# A minibinder on the surface of a TonB C-terminal domain

The surface we are looking at belongs to a TonB C-terminal domain-containing protein from an unclassified Arsenophonus. The binder covers a helix bearing exposed hydrophobic side chains, the strand beside it, and a rim of polar and charged residues.

The target sequence: MQGGALNNDTSQIKVGEHKEGERYYSLLKQEIERHKMYPRQARKQRHRGRVLLQFNINADGSLYDAKIIRSSGFNTLDKAALMAIIKSRSIGPKPIHISSTMSTELEFKLDRN

The starting minibinder, 78 residues long: SELWEEFTQYMAALKRSYMNRPPGEGLDKPMEAVSKLFDEFIDDDEDPTEEKLKKLAEKAEKIFDKEYEKLRKKEEKQ

Predicted starting complex, target first:
């Protein structure tokens, strides 16, 4: 509690903004994951992998300009990952202090037996 | 690829054109209706062509228009 009451106030504001940004990204990731679908043909052919996506977030929280940064190596998985972004709804207005650009990785894994 | 980027931008613009409607039922029914269309497209093993993506976008837009007109008429009668 010694010193820096103004510094403490400033630090509390920046910590609050950081936590809000992390919560927003976490909720947005959950929304995208909710729409991730393992394609039937990919599962039958036992295709698996990770797709690294990048997209932009409008002020109203809607998503746009989705692109693949790193392919899984399988077109069907890459299509499914992009469609998860397209299906996602806004989870609320984007906080003004976070970037309008987000990267996320979607993984397509297979169950054993 | 440039084809996928163009398609996702078009779909984002389409979705935003309907977001000016009341929350709740605005995009839920249209997106539910196109989700099945998208799932069948995902199962296609071939790479998409420009023509395939254009047709997919046109089908999605028609579904959005139809489902949103249902919501509008329902809201007017309440």

Its first helix lies along the target's strand and helix, while its second runs from target Arg89 toward Arg40. All the structures and outcomes here are computed, with each change judged by how a structure prediction rates the interface, and nothing is measured. Each round mutates the binder and is compared with the current lead, the best design so far.

## Around the target helix

We begin in the binder's second helix with Ser35Trp, which is predicted to be deleterious. Serine only grazes target Lys87, whereas tryptophan rests against both Ile86 and Lys87. Meanwhile, binder Arg16 loses its hold on target Asn58, Asp60 and Ser62. The bulky ring may shift the binder, buying local contact at a distant cost.

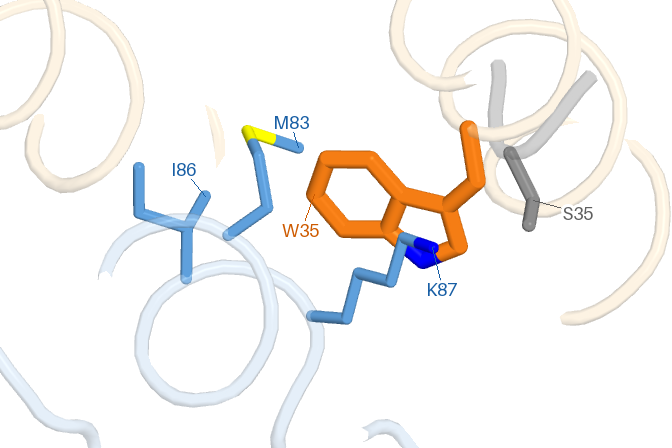
Ser35Trp near target Met83, Ile86 and Lys87, with the old side chain gray, the new one orange and target residues blue. Dashes in these pictures mark polar contacts in a single prediction; some don't hold up in repeat predictions, and the text doesn't count them.

Next is Ala12Leu, in the first helix, and it comes out ahead in the prediction. Alanine reaches only target Tyr64; leucine adds Leu63, Ile85 and Ile86. It plausibly fills a hydrophobic hollow between strand and helix, outweighing binder Thr8's lost hydrogen bond to target Ala66. This variant becomes the current lead.

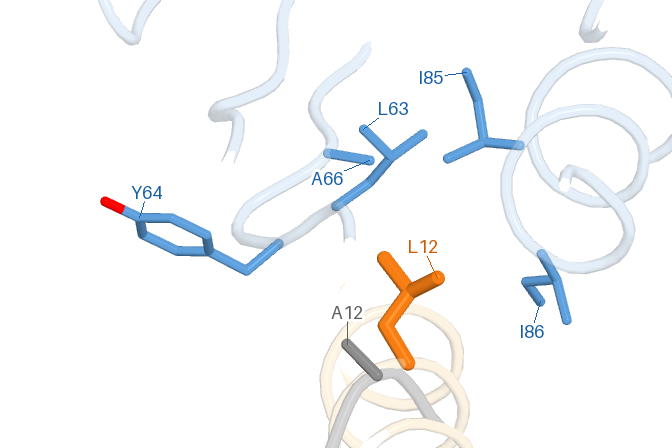
Ala12Leu among target Leu63, Tyr64, Ala66, Ile85 and Ile86.

With Phe7Met + Lys15Trp + Asp43Tyr, the design ranks far lower. No reliable pose emerges, so there are no new contacts to read. In the lead, Lys15 in the first helix hydrogen-bonds to the backbone of target Ile86 and Ser88, and Asp43 in the second to that of Arg40, while Phe7 brushes Met83 and Ile86. Aromatics may suit those polar sites poorly, but we cannot separate the three mutations.

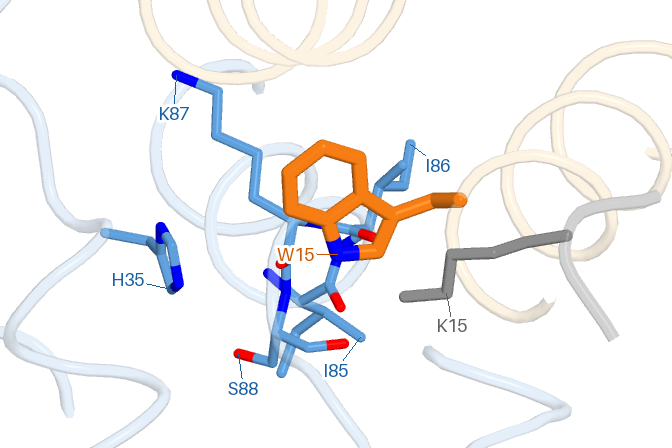
Lys15Trp near target Ile86, Lys87 and Ser88, with the variant laid onto the earlier design's pose.

## The strand edge and the far end of the second helix

For Gln9Asn, in the first helix, the predicted effect is positive. Glutamine hardly meets target Asp65 and Ala66, but asparagine hydrogen-bonds to the backbone of both. Being one carbon shorter seems to put the amide where the strand edge can use it. Asn9 joins Leu12 in the current lead.

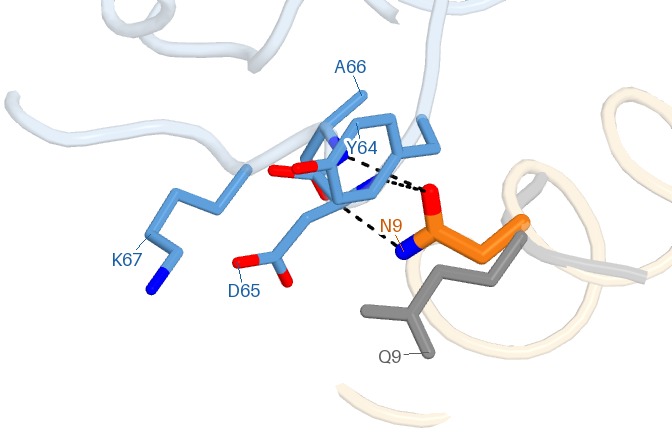
Gln9Asn beside target Asp65 and Ala66.

Glu5Ala + Asp43Gly + Glu46Asp falls far behind in the prediction. Alanine gives up Glu5's contact with target Lys67 and its hydrogen bond to the Ile68 backbone. Glycine drops Asp43's bonds to the Arg40 and Gln41 backbone, and may also loosen the helix. Loop position 46 is marginal either way. Releasing two separate polar attachments together could explain the fall.

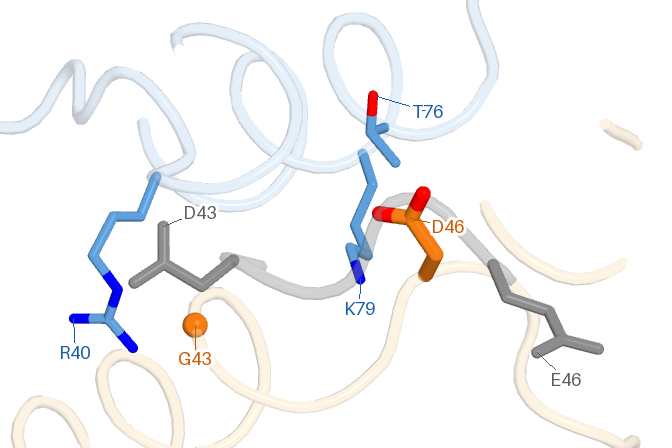
Asp43Gly and Glu46Asp near target Arg40, Thr76 and Lys79, with the old binder laid onto the new pose.

Now take Asn9Ala + Leu12Phe + Ile42Phe, predicted to be strongly deleterious. Alanine cannot make Asn9's bonds to the strand. Phe12 touches more of the target than leucine does, but in the second helix Phe42 keeps only target Met83, losing Pro39, Lys79 and Ala80. The lost bonds and a poorer fit at 42 are both plausible causes.

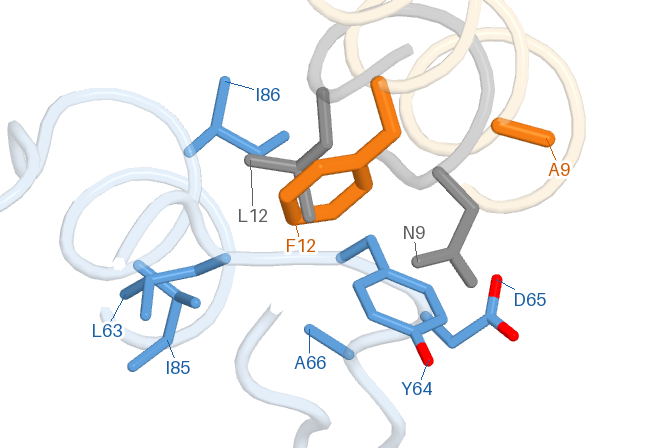
Leu12Phe and Asn9Ala beside target Leu63, Tyr64, Asp65, Ala66, Ile85 and Ile86.

Ser1Lys + Asp44Pro + Asp47Glu also ranks much lower. At the binder's N-terminus, lysine picks up target Ile68. In the loop after the second helix, Pro44 loses the backbone hydrogen bond to target Lys79, as does nearby Phe41, and Glu47 lacks aspartate's hydrogen bond to Asn75 and salt bridge to Lys79. Proline's rigidity may distort this loop, though it is not tested alone.

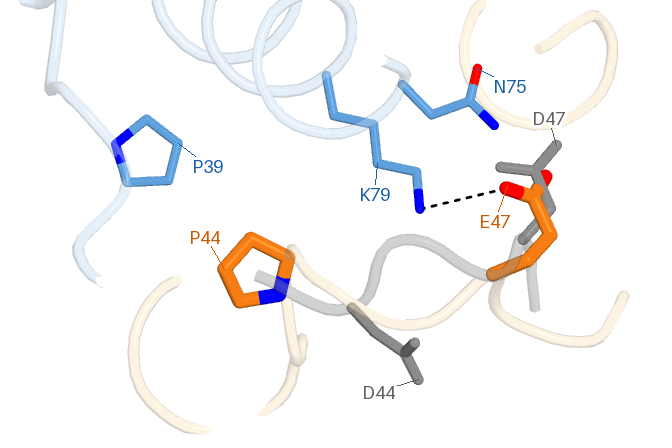
Asp44Pro and Asp47Glu near target Pro39, Asn75 and Lys79.

## The hydrophobic center

Back at position 35, Ser35Pro is predicted to bind more weakly. Proline sits closer against target Lys87 than serine does, while binder Lys15 loses its packing against Ile86. Proline tends to disturb helices, so, taken with the tryptophan result, this suggests the site needs something small that a helix tolerates.

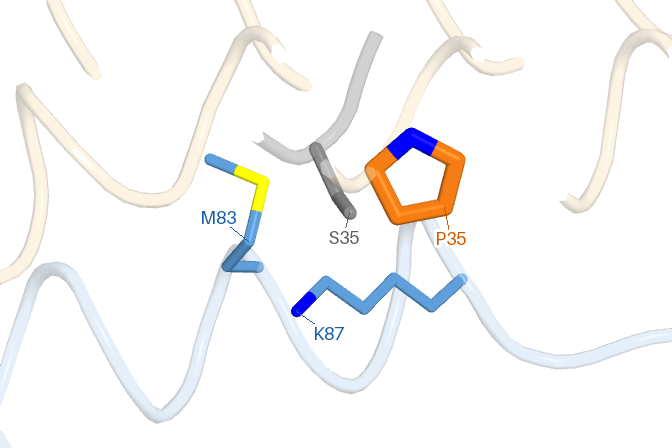
Ser35Pro near target Met83 and Lys87.

The predicted effect of Leu12His is strongly negative. Histidine keeps leucine's contacts with target Leu63 and Ile85, adds Tyr64 and Ile86, and hydrogen-bonds to the Leu63 backbone. However, binder Glu5 and Asn9 lose their bonds to target Ile68 and Ala66. A polar ring probably fits this hydrophobic hollow badly and displaces its neighbors from the strand.

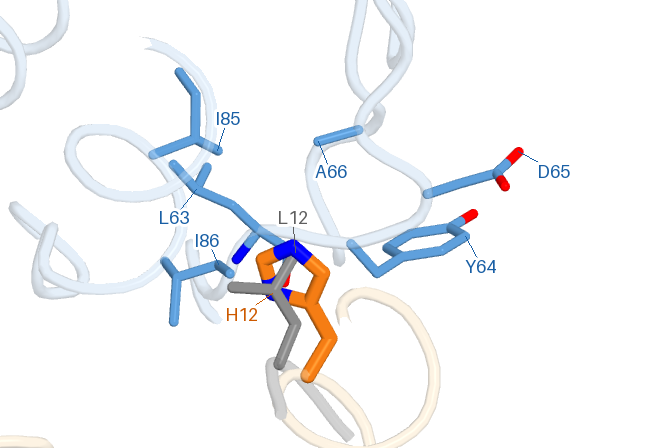
Leu12His among target Leu63, Tyr64, Ile85 and Ile86.

Then comes Trp4Leu + Phe38Leu + Asp47Glu, which is predicted to be beneficial. In the first helix, Leu4 keeps target Lys79 but lets go of Leu82. In the second, Leu38 touches Ile86 where phenylalanine touches Met83. Glu47 again gives up aspartate's polar bonds. Binder Phe7 now settles against target Met83 and Ile86, so trimming two aromatics may let the center pack better, although no single mutation can take the credit. All three pass into the current lead.

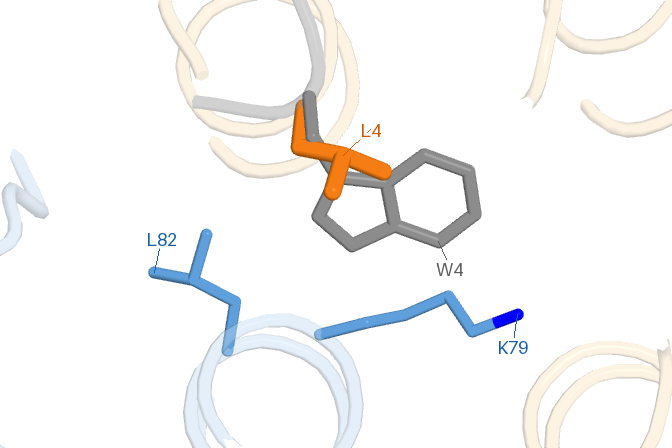
Trp4Leu beside target Lys79 and Leu82.

## The polar rim and beyond

Glu5Ile, early in the first helix, is predicted to be neutral. Glutamate's contacts with target Lys67 and the Ile68 backbone give way to hydrophobic contact with Leu82, apparently an even trade. The lead keeps Glu5.

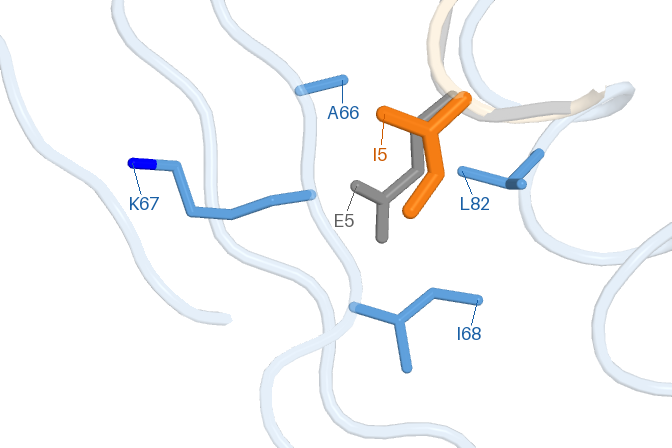
Glu5Ile near target Lys67, Ile68 and Leu82.

In the second helix, Asp28Glu leaves the ranking about where it is. Both acids form a salt bridge with target Arg89, and the extra packing of the longer glutamate brings no evident advantage.

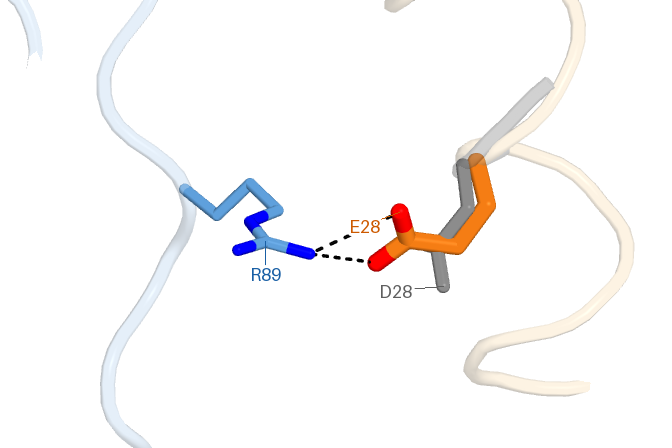
Asp28Glu beside target Arg89.

At the other end of that helix, Asp43Gln comes out level in the prediction. Glutamine loses the salt bridge to target Arg40 but still lies against it and hydrogen-bonds to its backbone. The charge therefore looks dispensable here.

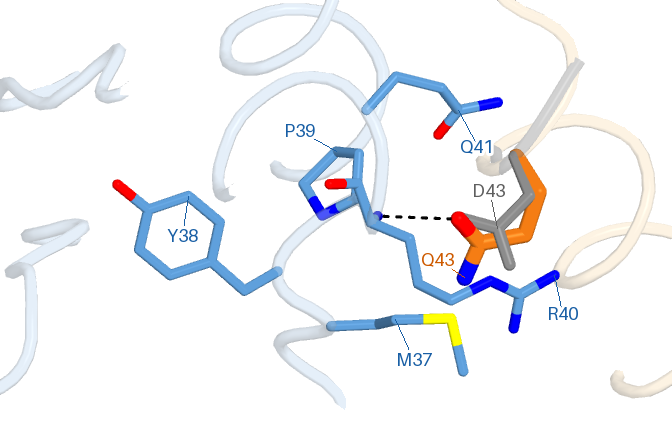
Asp43Gln near target Pro39, Arg40 and Gln41.

Asp28Ala, too, has little predicted effect. Alanine removes the salt bridge to target Arg89 and puts nothing in its place. Ion pairs exposed to water often contribute little, and this may be such a pair.

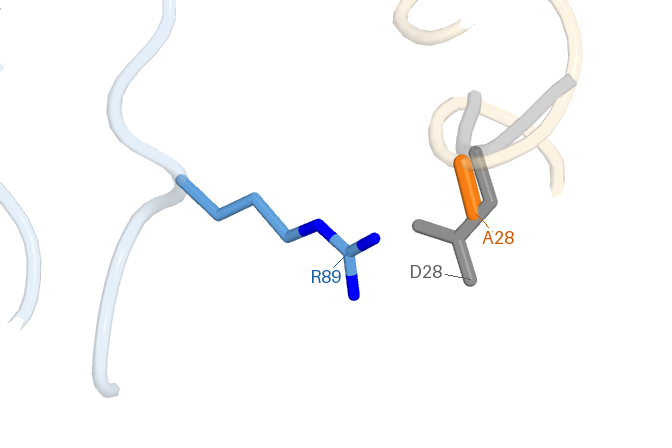
Asp28Ala near target Arg89.

Glu69Ala, in the third helix, ranks about the same as the lead. Neither side chain makes lasting contact with the target, so little change is unsurprising.

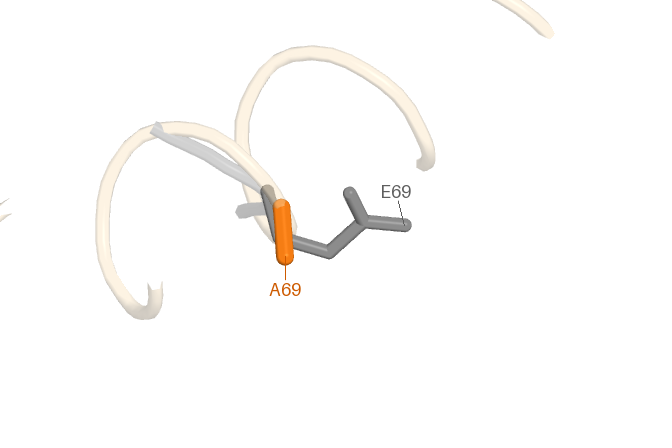
Glu69Ala, with no target residue close enough to be drawn.

In the loop, Asp44Asn is predicted to be neutral. The hydrogen bond to target Lys79 survives, since it comes from the binder's backbone. Alongside the proline variant, this suggests that backbone shape matters more here than charge.

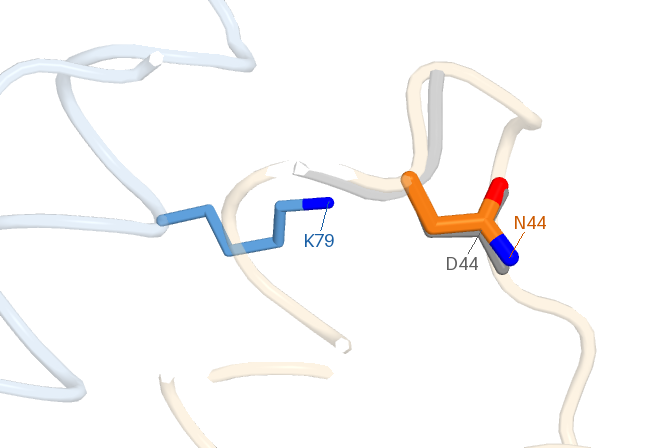
Asp44Asn beside target Lys79.

Further along the loop, Glu47Tyr is predicted to bind about as tightly as the lead. Tyrosine leans on target Asn75, which glutamate only skims, while binder Leu12 loses contact with target Tyr64. This peripheral position seems permissive.

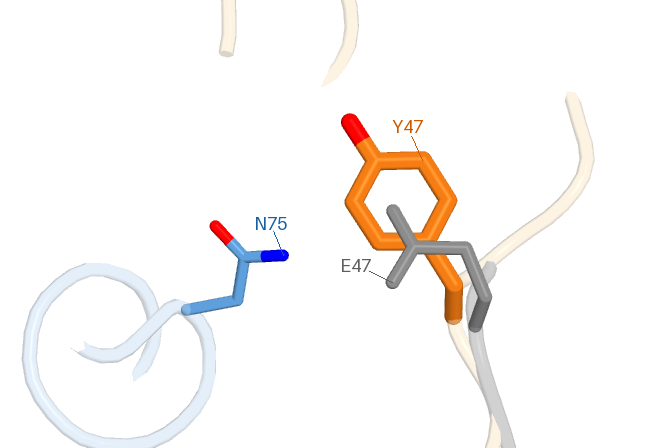
Glu47Tyr beside target Asn75.

For Glu5Gln, the predicted effect is negligible. Glutamine preserves both the contact with target Lys67 and the hydrogen bond to the Ile68 backbone, so neither appears to need a negative charge. The lead is unchanged.

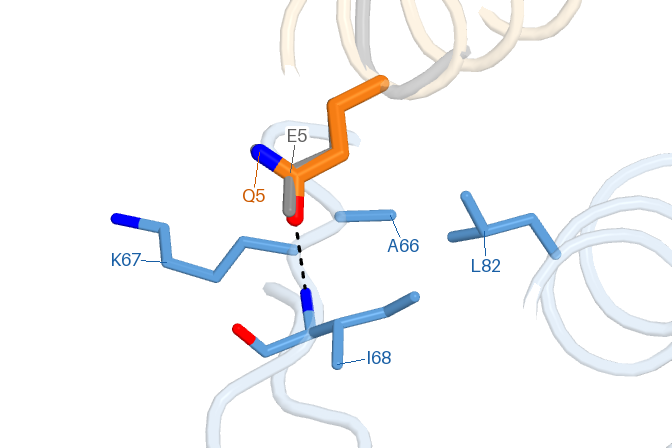
Glu5Gln near target Lys67 and Ile68.

## The whole interface

The best design overall carries Trp4Leu + Gln9Asn + Ala12Leu + Phe38Leu + Asp47Glu. It ranks far above the start, with a confidently predicted interface.

Its sequence: SELLEEFTNYMLALKRSYMNRPPGEGLDKPMEAVSKLLDEFIDDDEEPTEEKLKKLAEKAEKIFDKEYEKLRKKEEKQ

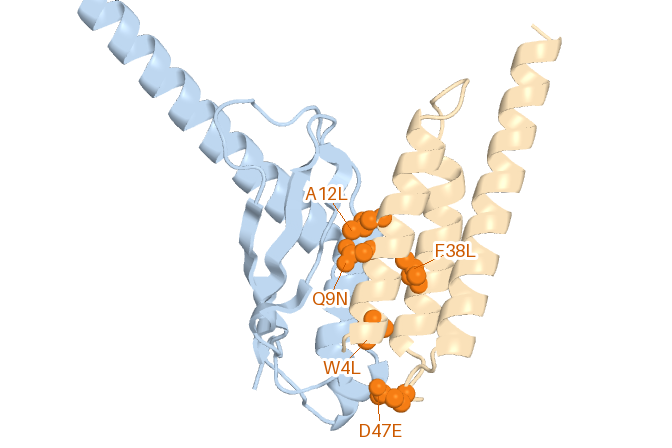
The final complex, with the target pale blue, the binder pale orange and side chains that differ from the start as orange spheres.

What does this target want from a binder? The predictions favor leucine at binder position 12, against target Leu63, Tyr64 and Ile85, and asparagine at 9, bonded to the backbone of Asp65 and Ala66. Each has the support of a single mutation. Leucines at 4 and 38 are favored only as part of a combination. In the model, binder Phe7, Met11, Leu38, Phe41 and Ile42 together cover target Met83 and Ile86, while Lys15, Arg16 and the backbone at 41 and 44 supply polar attachments whose individual worth is untested.

The rim is more forgiving: positions 5, 28, 43, 44 and 47 each accept an uncharged replacement with little predicted change. The predictions argue against histidine at 12 and tryptophan or proline at 35. Less directly, they warn against aromatics at 15 and 42, proline at 44, and stripping several polar attachments at once. Above all, they favor side chains that fit without displacing their neighbors, since added local contact repeatedly comes with a lower rank.